The target was a helix-turn-helix domain-containing protein from Serratia.

Target sequence: MNTFRCCINQLAKERGITIKQIAQRIGVSRSTAVRMMNSDALSQSGRQMFAIAVGVTLKDINEICRMIDEMEGDFKKGDNHGH

Starting nanobody, numbered sequentially along the chain: QVQLVESGGGLVQAGDSLRLSCAASGRTDSDYVSGWFRQALGKEREFVAVILPSGSLTYYTDSVKGRFTISRDNAKNTVYLQMNSLKPEDTAVYYCARRETDDDDDDRDHKPHMYWGQGTQVTVSS

The two are predicted to dock like this:
């Protein structure tokens, strides 16, 4: 369920952006940014702020997350179903 | 209808490289998010890599980061998975998949479809 957090972390690493810089860009403390990224309850506006901070659109991250969710959790069962 | 055909699997030794291809045929008039997933014997399916239609964003499962690279050639309607530094734990059937992007038109009842291929076996011996 942490696909969003993982995507943000990967993008930040690839682009040389630290969590401190993300926090500065979204206007919160470093500890608050970490708490927000780890939350399962982060709002869409909160997700948008992180997307902007790493230089992507929320739509793009959502497309990645939907694909992963369908490949693992929502994959239409053919012969078996694993969870 | 879109049909996906994987190729490039085989038996290799640990440390070797393989390149998988996923060619699509049929109607391709929609943008697709593309990806690879794998299933090892007796295990659940897991995603391996995902790429946006434009190629501008990729995402990998942790165990393959830095070793595998997903790419696409939209002119050939083909998605690739370059697998370097292969390990025995990479042994699995690899499937390519495509998902239509969501439609912004809310008066349609069309649900985005997910397509996948038959799979190609990759076996990595120690």
């Amino acid at each position: 369920m942490n696909t969003f957090r993982c995507c943000i972390n990967q993008l930040a690493k690839e682009r040389g952006i630290t969590i401190k810089q993300i926090a500065q860009r979204i206007g919160v403390s470093r500890s608050t940014a970490v708490r927000m990224m780890n939350s399962d309850a982060l709002s869409q506006s909160g997700r948008q702020m992180f997307a902007i901070a790493v230089g992507v659109t929320l739509k793009d991250i959502n497309e990645i997350c939907r694909m992963i969710d369908e490949m693992e959790g929502d994959f239409k069962k053919g012969d078996n179903h694993g969870h | 209808q879109v049909q996906l055909v994987e190729s490039g699997g085989g038996l290799v030794q640990a440390g070797d490289s393989l390149r998988l291809s996923c060619a699509a045929s049929g109607r391709t008039d929609s943008d697709y998010v593309s990806g690879w997933f794998r299933q090892a014997l007796g295990k659940e399916r897991e995603f391996v890599a995902v790429i946006l239609p434009s190629g501008s964003l990729t995402y990998y499962t942790d165990s393959v980061k830095g070793r595998f690279t997903i790419s696409r050639d939209n002119a050939k309607n083909t998605v690739y998975l370059q697998m370097n530094s292969l390990k025995p734990e990479d042994t699995a059937v690899y499937y390519c998949a495509r998902r239509e992007t969501d439609d912004d038109d809310d008066d349609r009842d069309h649900k985005p479809h997910m397509y996948w291929g038959q799979g190609t076996q990759v076996t990595v011996s120690s």

All structures and binding outcomes here were computed predictions, and none was measured in an assay.

## Round 1: V50->I and T101->R

V50->I in CDR2 and T101->R in CDR3 yielded a binder predicted to grip the target about as firmly as the starting sequence. Isoleucine covered the same hydrophobic patch as valine, the target's I64, M67 and I68. R101 added a salt bridge to the target's E63 but sat near its positively charged K59, so attraction and repulsion may have cancelled. Neither substitution was kept.

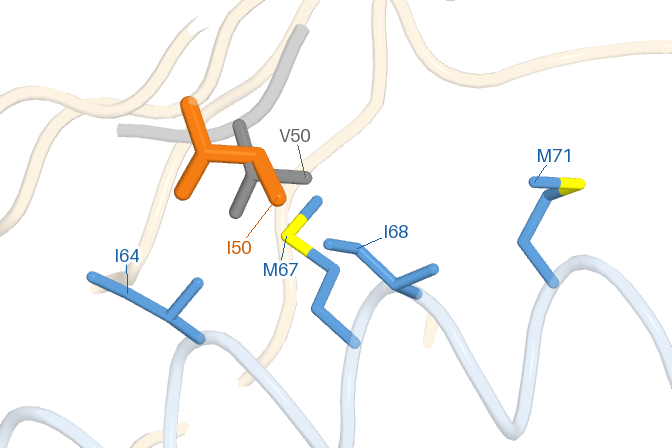
V50->I beside the target's I64, M67, I68 and M71, with the old side chain gray, the new one orange and target residues blue. These views use one predicted model apiece and draw its polar contacts as dashes; some don't hold up in repeat predictions, and the text doesn't count them.

## Round 2: T58->I and Y59->W

With T58->I and Y59->W applied in CDR2, predicted binding was maintained. Tryptophan lay against the target's C6, C7, Q10, I64 and I68, as tyrosine had, suggesting that either aromatic ring suited this surface. Binder position 58 lost its backbone hydrogen bond to the target's Q10. The parent sequence stayed in place.

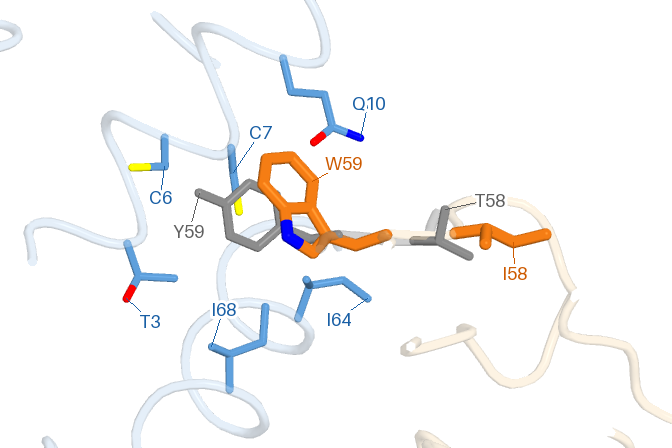
Y59->W and T58->I with the target's C6, C7, Q10, I64 and I68.

## Round 3: H110->A

Binding-wise, the H110->A variant was essentially unchanged in the model. Neither side chain at this CDR3 position made lasting contact with the target, which probably explained the indifference. It was not carried forward.

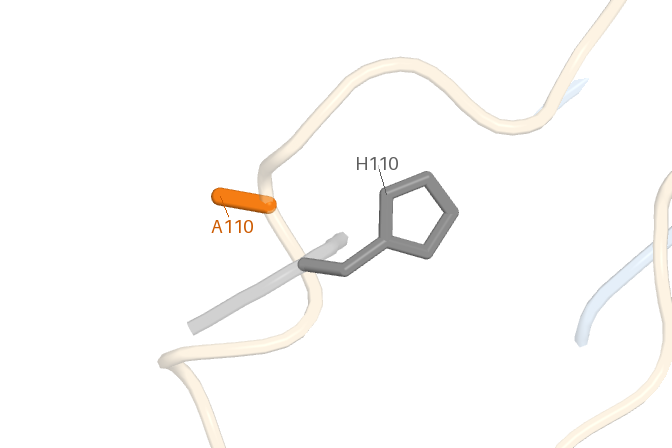
H110->A, with the old binder overlaid on the new pose and no target residue near enough to draw.

## Round 4: V33->K and L52->T

V33->K in CDR1 and L52->T in CDR2 gave a binder predicted to hold the target far less firmly, and were discarded. V33 had rested on the target's M67, and L52 on its D60 and I64. The variant could not be placed reliably, so its contacts were unknown. A charged lysine against methionine was a plausible cause, though the pairing left that unproven.

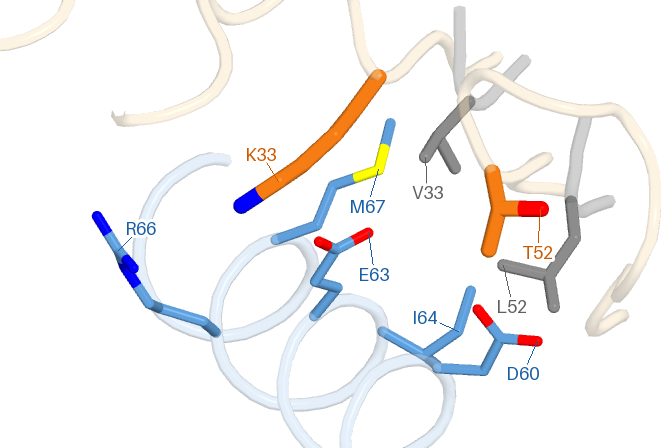
V33->K and L52->T with the target's D60, E63, I64 and M67.

## Round 5: M114->I

With M114->I applied in CDR3, predicted binding was enhanced. Methionine had reached the target's M67, E70 and M71, whereas isoleucine touched only M71. In the binder's framework, F37, Q39 and E44 gained contact with the target's E72, F75 and G73, respectively. The shorter, branched side chain may have let the framework settle against that loop. This became the parent sequence.

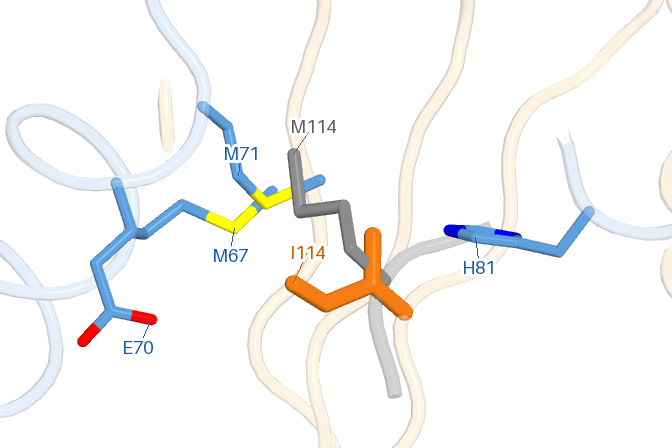
M114->I near the target's M67, E70 and M71.

## Round 6: V50->W

In the prediction, binding of the V50->W variant was severely impaired, and it was dropped. Valine had nestled against the target's I64, M67 and I68, but no trustworthy arrangement emerged with tryptophan. Since isoleucine had been tolerated in round 1, the large ring probably exceeded the available space.

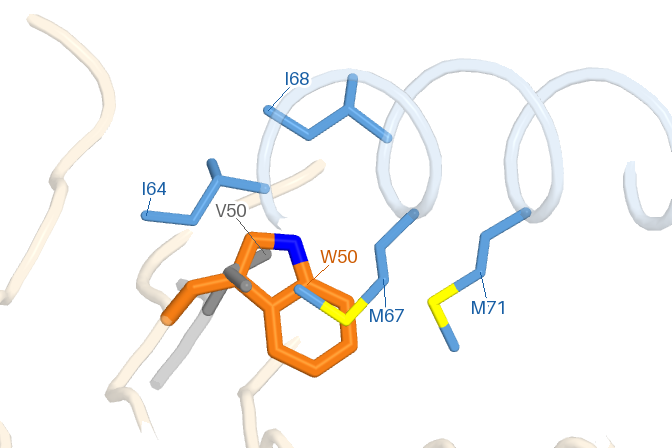
V50->W with the target's I64, M67, I68 and M71.

## Round 7: L52->T and L57->V

L52->T and L57->V in CDR2 yielded a binder predicted to grip more firmly than the parent sequence, and both were adopted. T52 retained leucine's contacts with the target's D60 and I64. V57 still met the target's L11, V56 and I64, and also reached D60. Smaller, branched side chains may have fitted more snugly, although neither could be credited alone. The tolerance of T52 here pointed to K33 as the likelier problem in round 4.

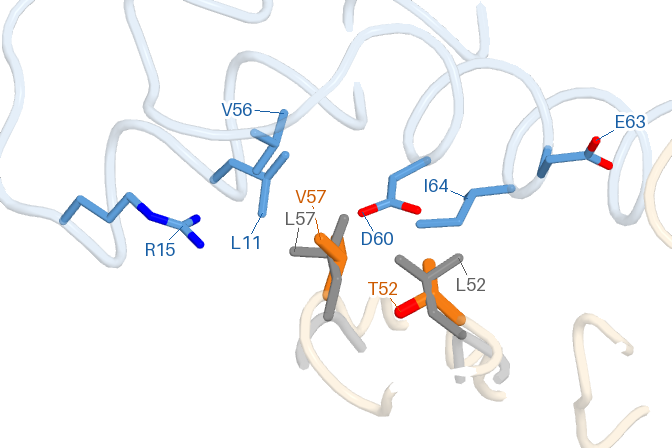
L57->V and L52->T with the target's L11, V56, D60 and I64.

## Round 8: S34->V

With S34->V applied in CDR1, binding was expected to be reduced. Serine and valine both only grazed the target's M67, so the contacts did not explain the loss. Serine was retained.

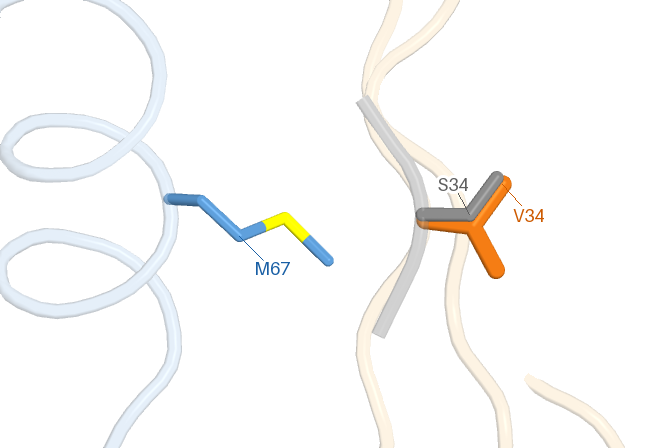
S34->V beside the target's M67.

## Round 9: T52->A and E100->P

For the variant with T52->A in CDR2 and E100->P in CDR3, modelled binding was heavily impaired. A52 still touched the target's D60 and I64, while proline gave up glutamate's faint contact with E63. The binder moved, gaining hydrogen bonds to the target's D60 and Q10 but losing those from framework R45 and F47 to the target backbone or loop at M71, E72 and G73. Proline may have distorted CDR3, but its effect was not isolated. Both were rejected.

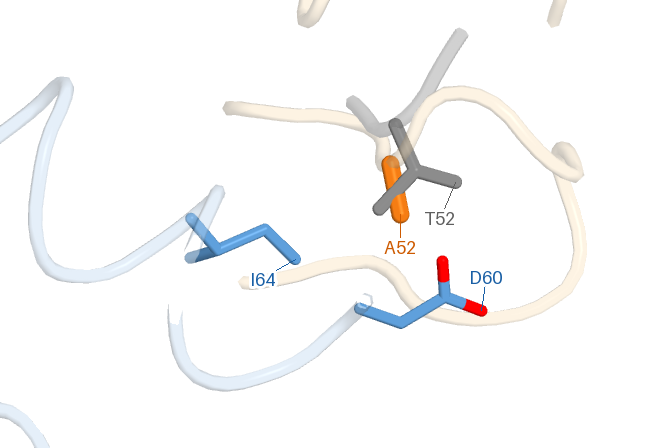
T52->A with the target's D60 and I64.

## Round 10: T52->A and H113->S

T52->A with H113->S in CDR3 produced a binder predicted to grip less firmly, and the pair was set aside. Neither histidine nor serine at 113 engaged the target consistently, and A52 kept threonine's partners, the target's D60 and I64. The binder's R45 again lost its hydrogen bond to the backbone of the target's M71. Alanine may have filled its site less well.

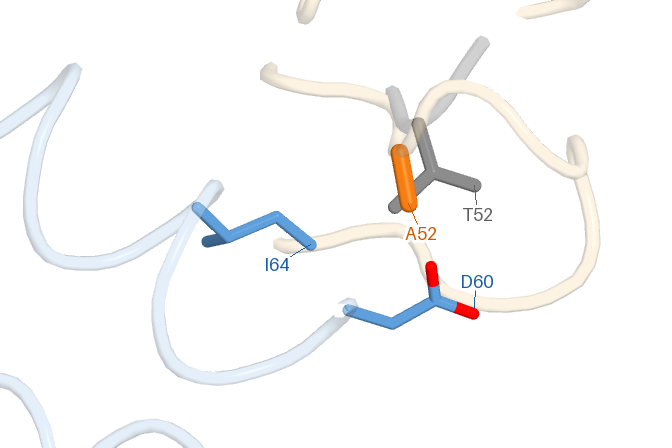
T52->A next to the target's D60 and I64.

## Round 11: T52->A and D102->Y

With T52->A and the CDR3 substitution D102->Y applied, predicted binding was reduced. Tyrosine preserved the backbone hydrogen bond to the target's E63 and removed a nearby like charge, but forfeited aspartate's packing and salt bridge with the target's R66. That loss was a plausible cause, as was A52, whose contacts were unchanged but which had now appeared in each of these weaker variants. Neither was kept.

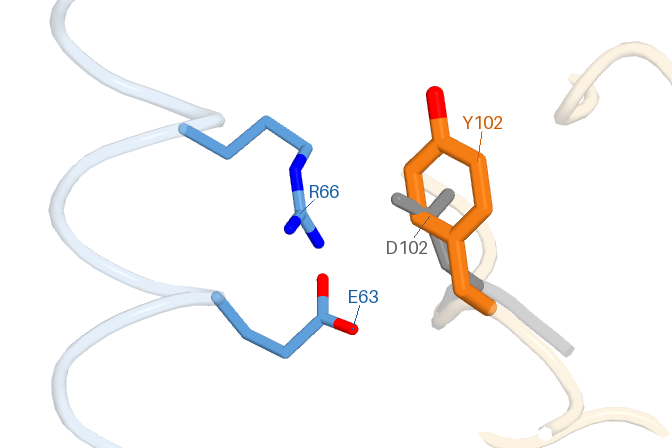
D102->Y with the target's E63 and R66.

## Round 12: R98->Y

Binding-wise, the R98->Y variant was predicted to match the parent sequence, and it was not adopted. Both side chains at this CDR3 position merely brushed the target's M67 and M71, so exchanging a charge for a ring apparently mattered little.

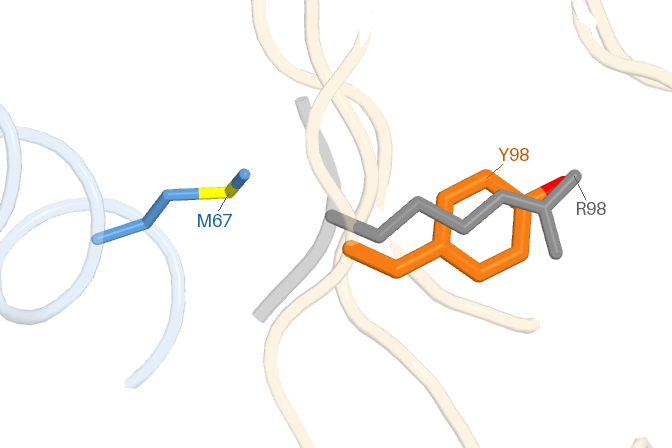
R98->Y near the target's M67.

## Round 13: P53->S

P53->S in CDR2 yielded a binder predicted to hold the target more firmly, and it became the parent sequence. Proline had made no persistent contact, whereas serine hydrogen-bonded to the target's E63 through both backbone and side chain. Unlike proline, serine offers an amide NH and a hydroxyl, which suit a carboxylate. The binder's T101 also gained a hydrogen bond to E63. Together these apparently outweighed the lost links from the binder's R99 and D102 to that glutamate.

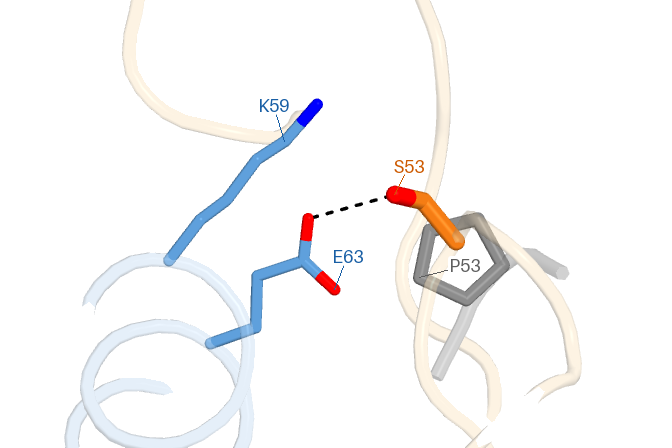
P53->S with the target's K59 and E63.

## Round 14: G35->K

With G35->K applied in CDR1, predicted binding was sharply reduced. Glycine had only skimmed the target's M67; lysine pressed against it and hydrogen-bonded to its backbone. However, the binder was displaced: its F37 lost the target's M67 and E72, its F47 lost the backbone hydrogen bond to E72, and its R99 approached the like-charged target R66. The long, charged side chain probably did not fit, and it was discarded.

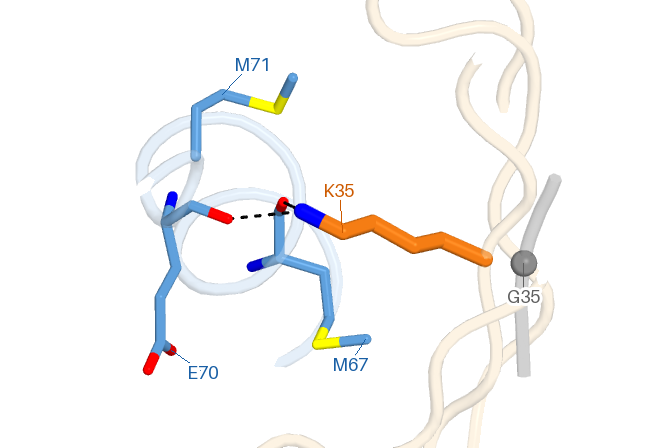
G35->K with the target's M67, E70 and M71.

## Round 15: Y59->T

Binding of the Y59->T variant was impaired in the model. Threonine in this CDR2 position hydrogen-bonded to the target's Q10 and still touched I64, but gave up tyrosine's coverage of C6, C7 and I68. The binder's K65 also lost its salt bridge to the target's E14. Alongside round 2, this suggested that the site needed a broad ring, and tyrosine stayed.

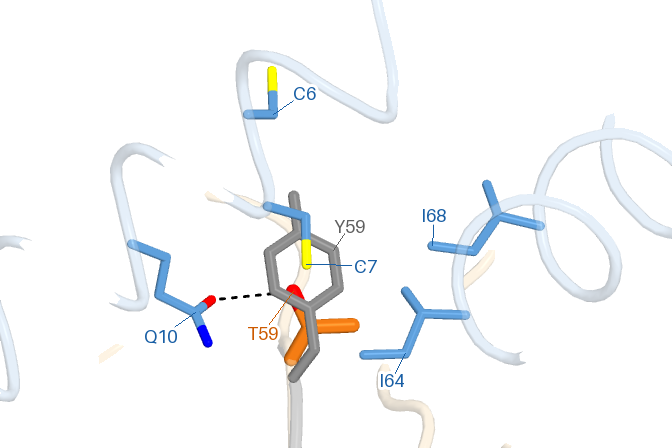
Y59->T with the target's C6, C7, Q10, I64 and I68.

## Round 16: R99->H

R99->H in CDR3 gave a binder predicted to grip less firmly, and was rejected. Arginine had lain along the target's R66 and M71 and formed a salt bridge with E70. Histidine touched R66 and M67 and offered E70 only a hydrogen bond. Being shorter and mostly neutral, it was probably a poorer partner for glutamate.

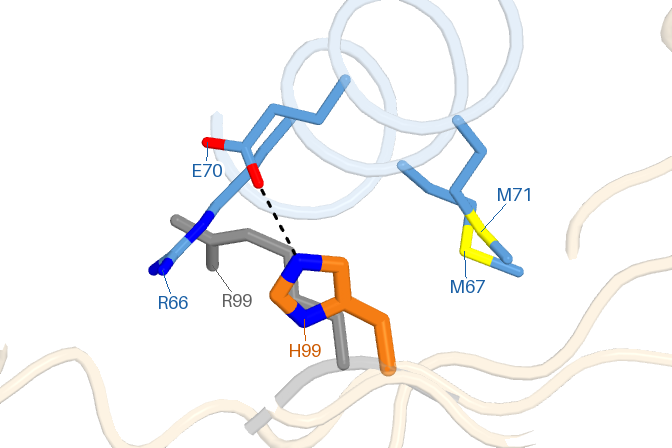
R99->H with the target's R66, M67, E70 and M71.

## Round 17: G35->A

With G35->A applied in CDR1, predicted binding was maintained. The added methyl group met the target's M67 more fully than glycine had, without the displacement seen with lysine. Small losses elsewhere, including the hydrogen bond from the binder's T101 to the target's E63, may have offset that gain. Glycine was kept.

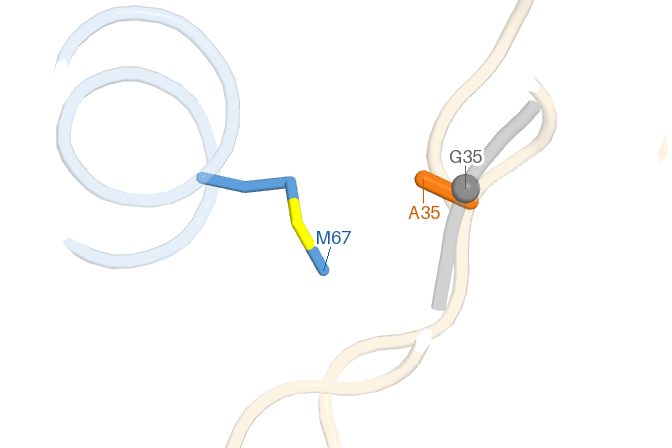
G35->A beside the target's M67.

## The overall best design

The best design came from round 13 and carried L52->T, P53->S, L57->V and M114->I. It was predicted to bind far better than the starting sequence, with a confidently modelled interface.

Final sequence: QVQLVESGGGLVQAGDSLRLSCAASGRTDSDYVSGWFRQALGKEREFVAVITSSGSVTYYTDSVKGRFTISRDNAKNTVYLQMNSLKPEDTAVYYCARRETDDDDDDRDHKPHIYWGQGTQVTVSS

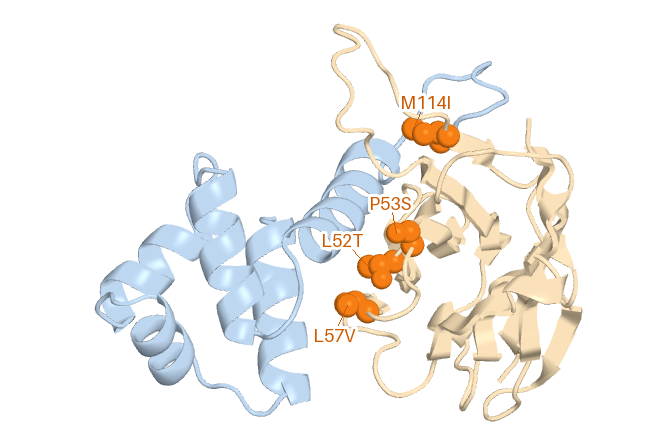
The whole final complex, with the target pale blue, the binder pale orange and the side chains that differ from the start as orange spheres.

The predictions favored compact, nonpolar side chains against the target's helical I64, M67, I68 and M71, supplied by the binder's V33, V50 and I114 and flanked by framework F37 and F47. They also favored an aromatic ring at binder position 59, spanning the target's C6, C7, Q10, I64 and I68, and the small, branched pair T52 and V57 near its L11, V56, D60 and I64.

Around that core, the preferred design offered hydrogen-bond donors to the target's E63 from S53 and T101, a positive charge to E70 from R99, and a negative charge to R66 from D102. Its framework paired K65 with the target's E14, and held the target's E72 and G73 through backbone hydrogen bonds from F47 and R45.

The predictions argued against tryptophan at binder position 50, lysine at 35 and probably 33, valine at 34, threonine at 59 and histidine at 99. Alanine at 52, proline at 100, tyrosine at 102 and serine at 113 also appeared only in variants predicted to be weaker, though none was tested alone.